Engineer: The target is a putative pterin-4-alpha-carbinolamine dehydratase from a Gammaproteobacteria bacterium.

Target sequence: MMSNFAKKQCEAKTSLLTDDEINSHLKEISSEWQLAEDSKSISRSFKFKNYYETMSFVNVVAMVAHQQDHHPEIIINYNTCRVEFSTHSVGGLSLNDFICAARVDGTLNI

Starting nanobody, numbered sequentially along the chain: EVQLVESGGGLVQAGGSLRLSCAASGSTGIRVLQRWYRQAPGKQRELVASIRLNGSTDYVDSVKGRFTISRDNAENTLYLQMNSLKPEDTAVYYCWDLIQGTRYEDYWGQGTQVTVSS

The predicted pose of the binder on its target:
């Protein structure tokens, strides 16, 4: 399911989200995204059949990040990929993190 | 099917204490963020206290040092210890949970009345 956030564009000027905003935005993305204990990042782990499929997904995430000019941390293993979004310039989570998380959600086939 | 039920409210003299409880049933997900809210007559509902998955807490300035949010994960129960109560603390108190299950969803309790007499 594509959320309304997947249709939004990341903006260079952004602000730190409040706890209320974070709670609301979490309902707009996959529940597989984990809120960090300090509430300053969100992350999701993805599993694949093999390294080729893993790297193919990593390249899709890279394209989203490039198009939005907002980049995650990506940790890659043989058949898993962990993607973490945060916004360093505001010291935590911004709307951009949720826009990108929703766009990544939208790239998955069922 | 998640239900939150508050208890422990009542009438108390100013300077007294109450302990509110919020028991959760029907939950199969992770309780990522838990809060107490209150609503005084004729006012908007306001946040009182929050506790995160890692146990970190936040409070509204007017209750800092007097109220303590805590939880018992084994009993799926959230608590609010209210000390040094003031008449302005009179309100209906609601518990609130953000639960990560198949989806992120939030749930509200029905509320419990706290009345602080002068």

All structures and outcomes here come from computation, not from an assay.

The first candidate is D58S+L98H, in the binder's CDR2 and CDR3. The starting design has no reliable placement on the target, so the old contacts are unknown. What is the predicted consequence for engagement?

Analyst: Probably weaker engagement. This candidate cannot be placed reliably either, so no contacts explain the drop. The starting sequence remains the working design.

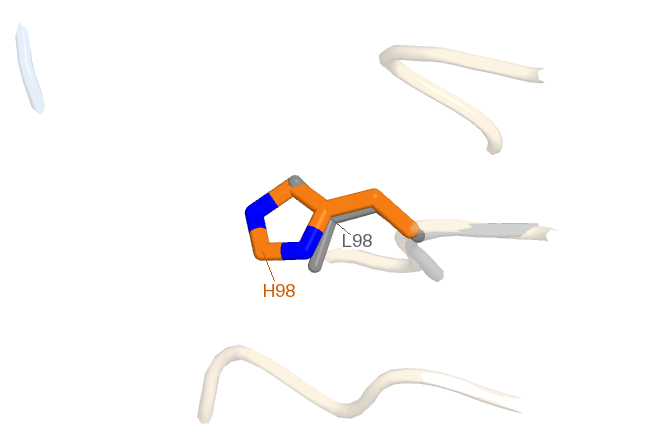
L98H with the old binder overlaid on the new pose, the old side chain gray and the new orange; target residues, blue elsewhere, are too distant to draw. Only one of the repeated predictions is pictured each time, with dashes for its possible hydrogen bonds; only those that persist from model to model count as bonds in the text.

Engineer: Would D106N, at a CDR3 position whose contacts are also unknown, strengthen the grip?

Analyst: No, it is predicted to weaken it. The mutation removes a negative charge, but the pose stays too uncertain to show why that matters. D106 stays.

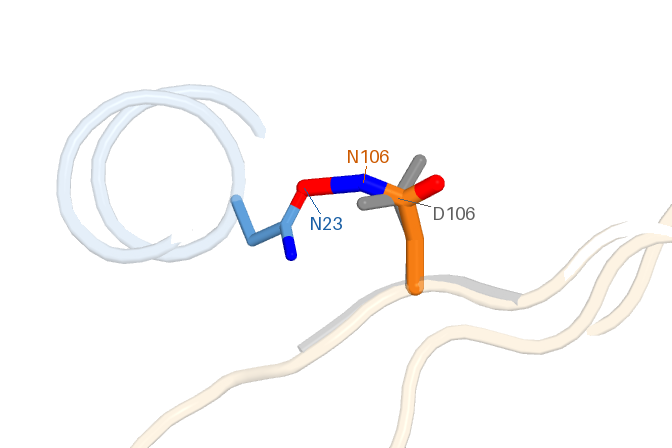
D106N near target N23, with the old binder overlaid on the new pose.

Engineer: L33 in CDR1 has no established partner either. With L33Y, would the complex be more or less stable?

Analyst: More stable, by prediction. The binder now takes a definite pose, with Y33 against N23 on a target helix. A broad aromatic ring may cover that surface better than branched leucine. L33Y enters the working design.

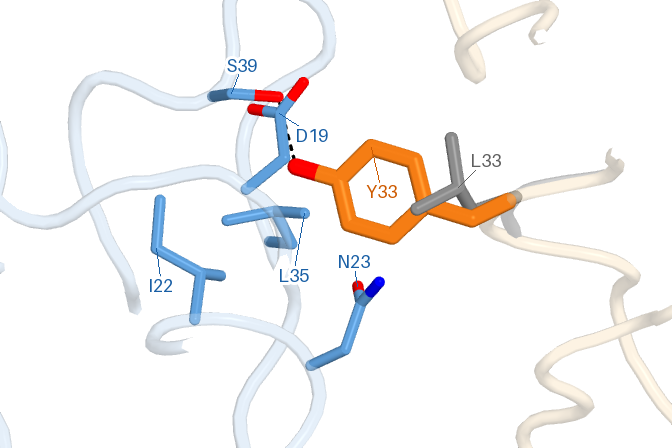
L33Y among target D19, I22, N23 and L35.

Engineer: In that pose, R103 in CDR3 only grazes target K27 and S31. What's the binding outcome of R103Y?

Analyst: A large predicted reduction, and the pose becomes uncertain. Such faint contacts don't explain a loss this big. The working design keeps R103.

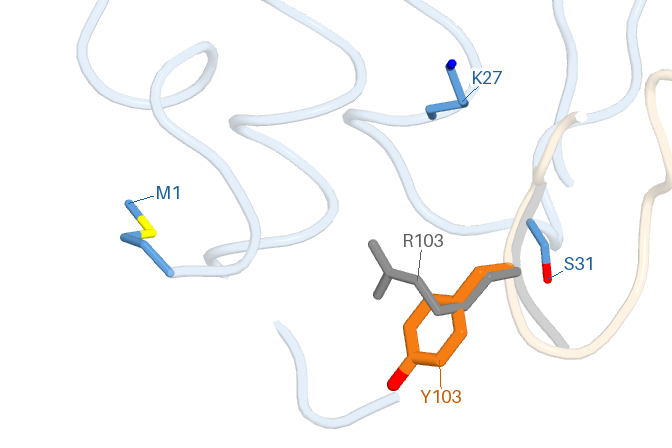
R103Y with target M1, K27 and S31.

Engineer: Binder V32 rests against target L35, and binder D106 forms a salt bridge with target K27. Does V32I+D106E make the binder stick better?

Analyst: No, predicted binding is much worse, with no dependable pose. Each mutation adds a carbon while preserving the chemistry, so spacing may be tight at one site or both. Their effects can't be separated, and neither is kept.

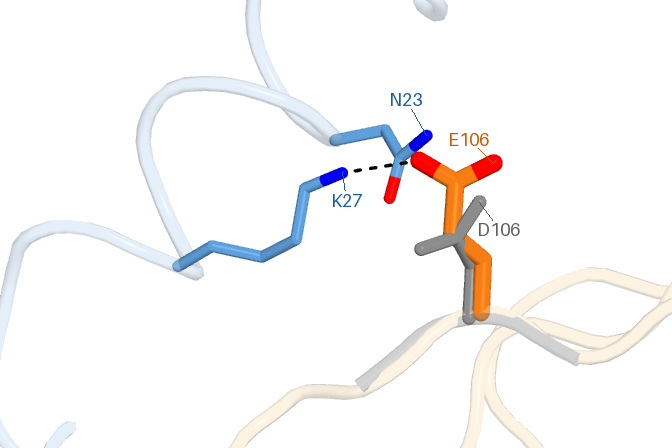
D106E with target N23 and K27.

Engineer: In CDR2, R52 makes a salt bridge with target D19, and L53 lies against target E37. Does the R52Y+L53F variant lose affinity?

Analyst: Yes, predicted affinity falls sharply, and the placement becomes unclear. Tyrosine cannot replace arginine's positive charge opposite the aspartate, a plausible cause, though the bulkier phenylalanine could also contribute. Both mutations are dropped.

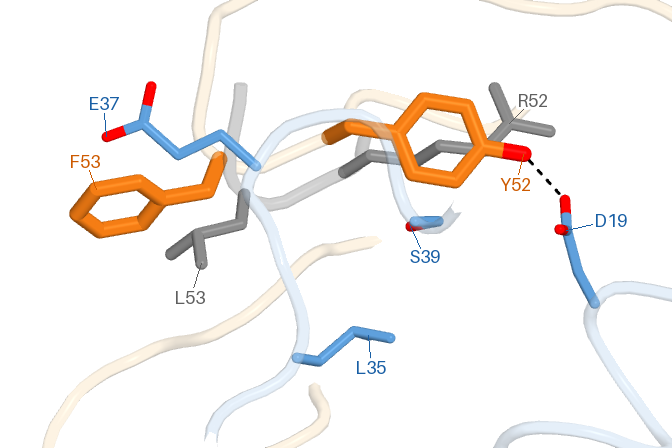
R52Y+L53F with target D19, L35, E37 and S39.

Engineer: Q100 in CDR3 hydrogen-bonds to target Q34 and to the backbone of target S31 and W33. What do you predict for engagement with Q100K?

Analyst: Probably far weaker engagement, without a settled pose. Glutamine's amide both donates and accepts hydrogen bonds, whereas lysine's charged tip only donates, so it likely cannot satisfy this target loop. Q100 stays.

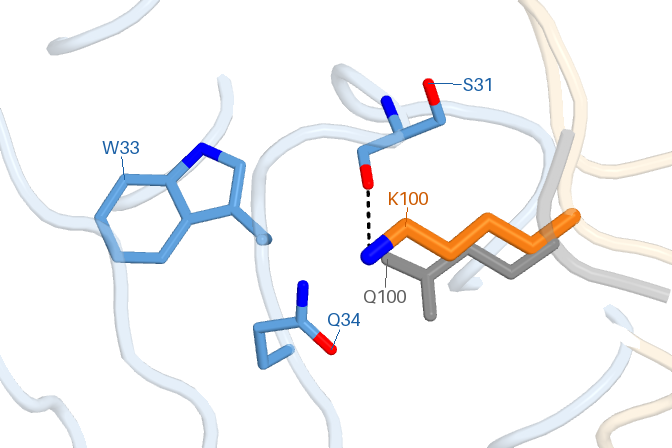
Q100K with target S31, W33 and Q34.

Engineer: Nearby, binder T102 hydrogen-bonds through its backbone to target S31. Would T102S strengthen the grip?

Analyst: No, predicted binding stays roughly where it is. Serine makes the same backbone bond, which suggests that threonine's extra methyl group contributes little. With no clear gain, the working design keeps T102.

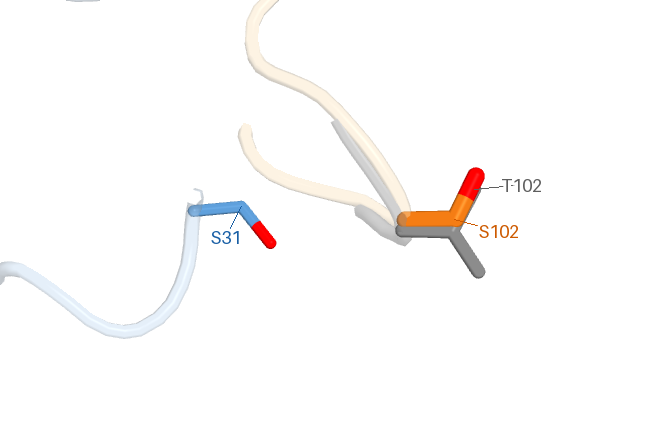
T102S beside target S31.

Engineer: Binder Y33 sits against target N23. If Y33F went in, would the complex be more or less stable?

Analyst: More stable, as modelled. F33 contacts target D19, I22, N23 and L35. Binder R52 also gains packing against target D19, while binder N54 loses a hydrogen bond to the backbone of target E37. Without its hydroxyl, the ring may settle closer to the nonpolar isoleucine and leucine. Y33F is carried forward.

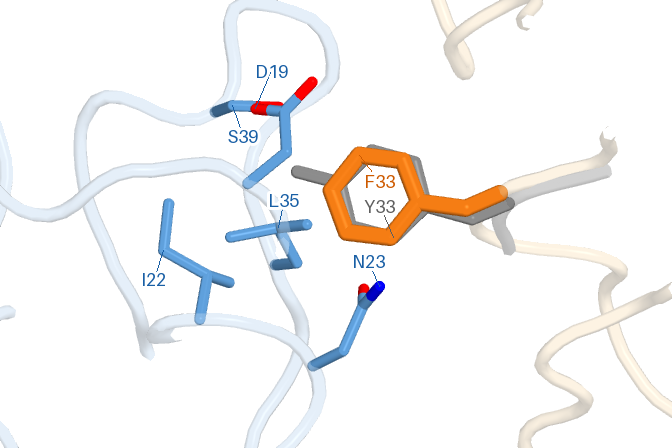
Y33F among target D19, I22, N23 and L35.

Engineer: Y104 in CDR3 lies against target L26, K27 and S31 and hydrogen-bonds to the backbone of target W33. What's the binding outcome of Y104K?

Analyst: A steep computed reduction, leaving no trustworthy pose. Losing the ring and its hydroxyl probably costs both the packing and the hydrogen bond, and a positive charge beside target K27 may add repulsion. Y104 stays.

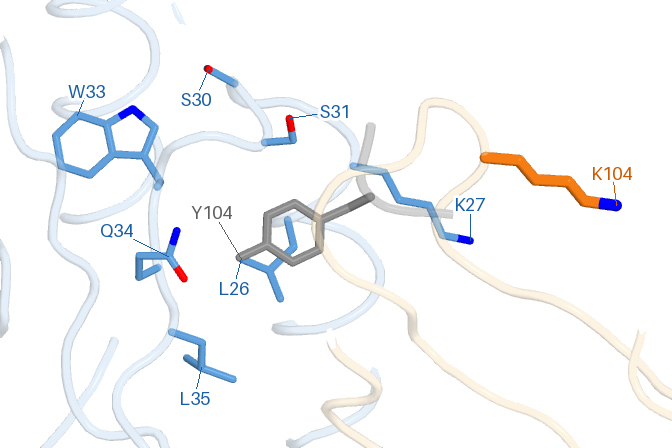
Y104K overlaid on the earlier design's pose, with target L26, K27, S31 and W33.

Engineer: V32 in CDR1 still leans on target L35. Does V32D make the binder stick better?

Analyst: No, binding is expected to be much worse, and the pose is unresolved. Aspartate puts a charge against a hydrophobic side chain, where shedding water is costly. Valine's compact, nonpolar shape seems to suit the spot, and it is retained.

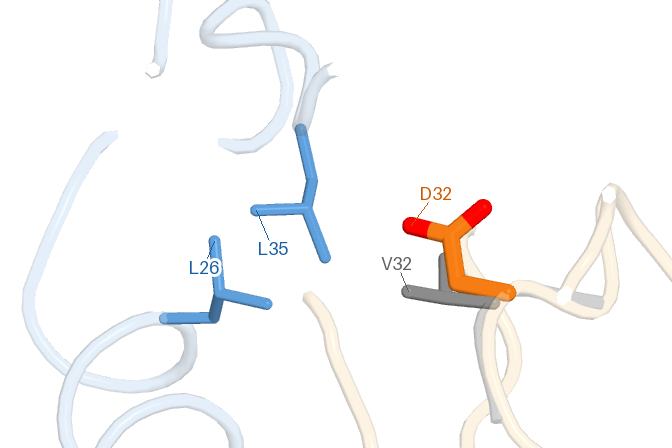
V32D with target L26 and L35.

Engineer: Binder L53 contacts E37 in the target loop. Does the L53S variant lose affinity?

Analyst: Yes, a great deal of predicted affinity is lost. S53 only brushes target E37. Leucine probably covers the nonpolar stem of that glutamate, which serine is too short to do. The working design keeps L53.

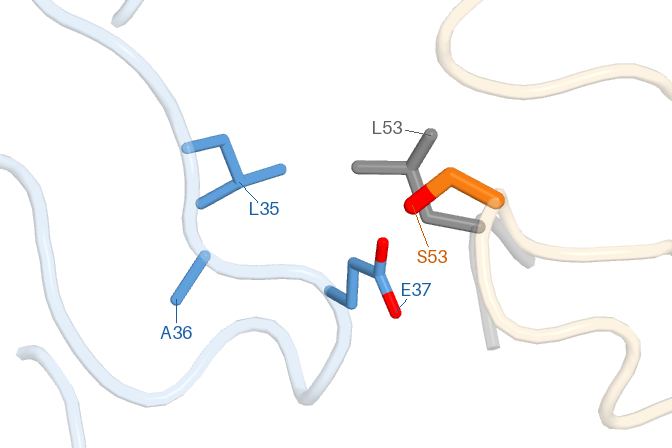
L53S with target L35, A36 and E37.

Engineer: In CDR1, I30 hardly reaches target Q34, while F33 covers target D19, I22, N23 and L35. Predict the consequence of I30Q+F33L for engagement.

Analyst: Probably much weaker engagement. Q30 remains at the fringe of target Q34, L33 merely skims target N23, and binder R52 loses its packing on target D19. Removing the ring is the likelier cause, consistent with L33Y, though I30Q may share the blame. Neither is kept.

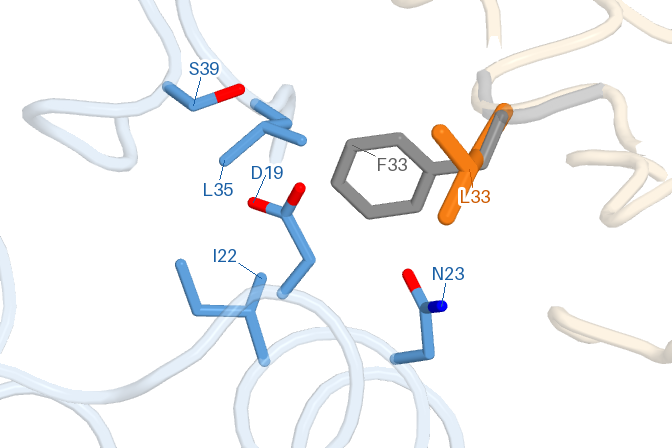
F33L among target D19, I22, N23 and L35.

Engineer: Binder F33 covers that patch around target N23, and binder Y104 meets target L26, K27, S31 and W33. With F33L+Y104R, would the complex be more or less stable?

Analyst: Far less stable, by prediction, with no pose firm enough to read contacts from. Two aromatic rings disappear together, and arginine could repel target K27. Either mutation might account for the drop, and the working design is unchanged.

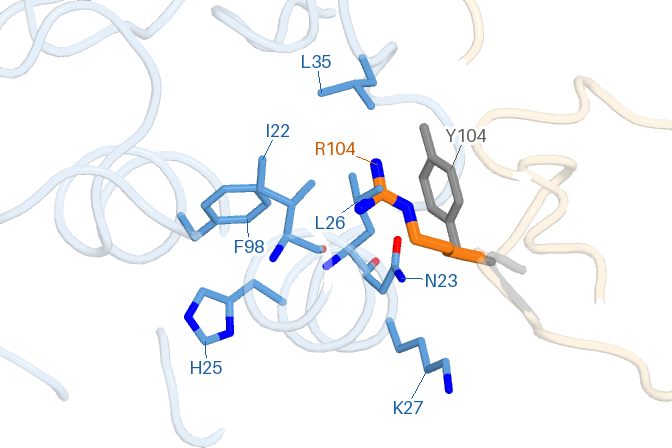
Y104R overlaid on the earlier design's pose, with target I22, N23, L26 and K27.

Engineer: Binder I30 still just grazes target Q34, and F33 still spans target D19, I22, N23 and L35. Does I30T+F33H make the binder stick better?

Analyst: Yes, predicted binding improves. T30 has no persistent target contact, while H33 rests on target D19 and N23 and hydrogen-bonds to the latter. Binder N54 regains its bond to the backbone of target E37, and binder L98 now meets target K27, though binder R52 loses its packing on target D19. Histidine plausibly suits this partly polar patch by combining a flat ring with hydrogen bonding, but its effect isn't separated from that of I30T. Both join the working design.

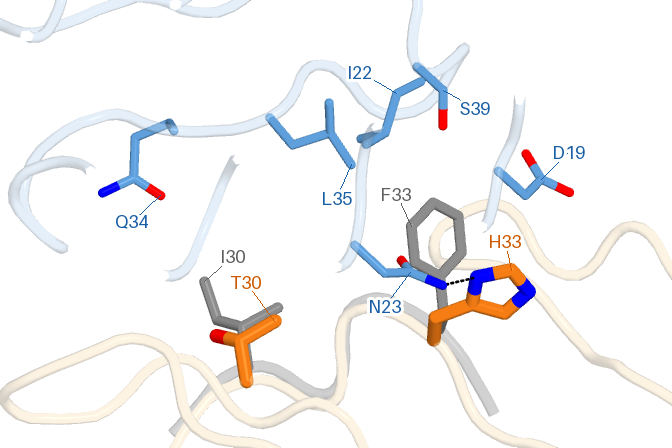
I30T+F33H with target D19, I22, N23, Q34 and L35.

Engineer: Binder Y104 keeps its packing against target L26, K27 and S31 and its bond to the backbone of target W33. Does the Y104L variant lose affinity?

Analyst: Yes, the predicted loss is large, and the binder's placement becomes doubtful. Leucine adds no charge yet fares badly, as lysine does, so the shared problem is probably the missing ring, hydroxyl or both. Y104 stays.

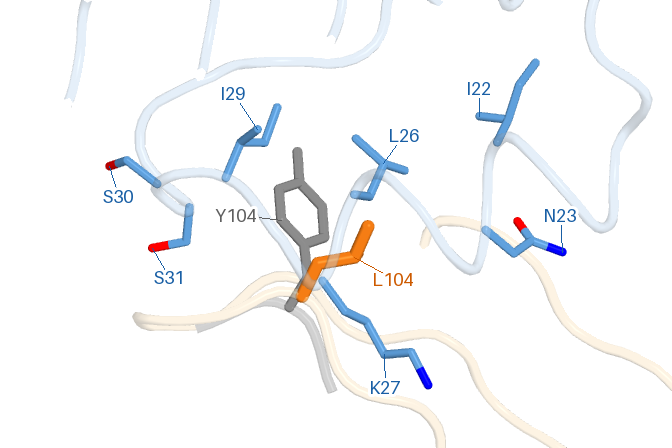
Y104L overlaid on the earlier design's pose, with target N23, L26, K27 and S31.

Engineer: Which design comes out best overall?

Analyst: The one carrying I30T+L33H relative to the start. It is predicted to bind far better than the starting nanobody, with a confidently modelled interface.

Its sequence: EVQLVESGGGLVQAGGSLRLSCAASGSTGTRVHQRWYRQAPGKQRELVASIRLNGSTDYVDSVKGRFTISRDNAENTLYLQMNSLKPEDTAVYYCWDLIQGTRYEDYWGQGTQVTVSS

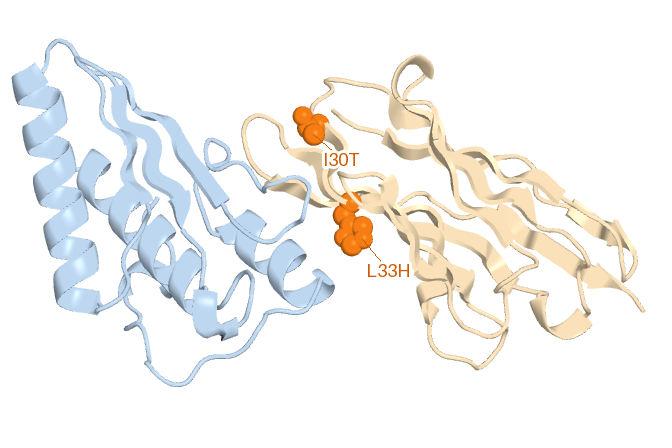
The whole final complex, with the target pale blue, the binder pale orange and the changed side chains, T30 and H33, as orange spheres.

Engineer: What does this target want from a binder?

Analyst: The predictions favor covering the helical face from target D19 to K27 and the following loop through E37. At binder position 33, they favor an aromatic ring against target N23: tyrosine beats leucine, phenylalanine beats tyrosine, and hydrogen-bonding histidine does best, at least alongside T30. Binder W96 and L98 also contact that asparagine.

Along the target loop, they favor the amide of binder Q100 and the ring and hydroxyl of Y104, with G101 and T102 supplying backbone hydrogen bonds. Serine is tolerated at 102. Nonpolar V32 and L53 suit target L35 and E37 respectively, and binder N54 adds a bond to the target backbone.

Complementary charges line the helix: binder R52, R35 and D106 pair with target D19, D20 and K27 respectively, though no single mutation in a reliably placed design tests those bridges. Binder D58 sits near the like-charged target D19, but nothing shows that replacing it helps.

The predictions argue against a negative charge at binder position 32, a small polar residue at 53, lysine at 100 and loss of the tyrosine at 104. They also disfavor R103Y, so a residue with little target contact is not necessarily free to change.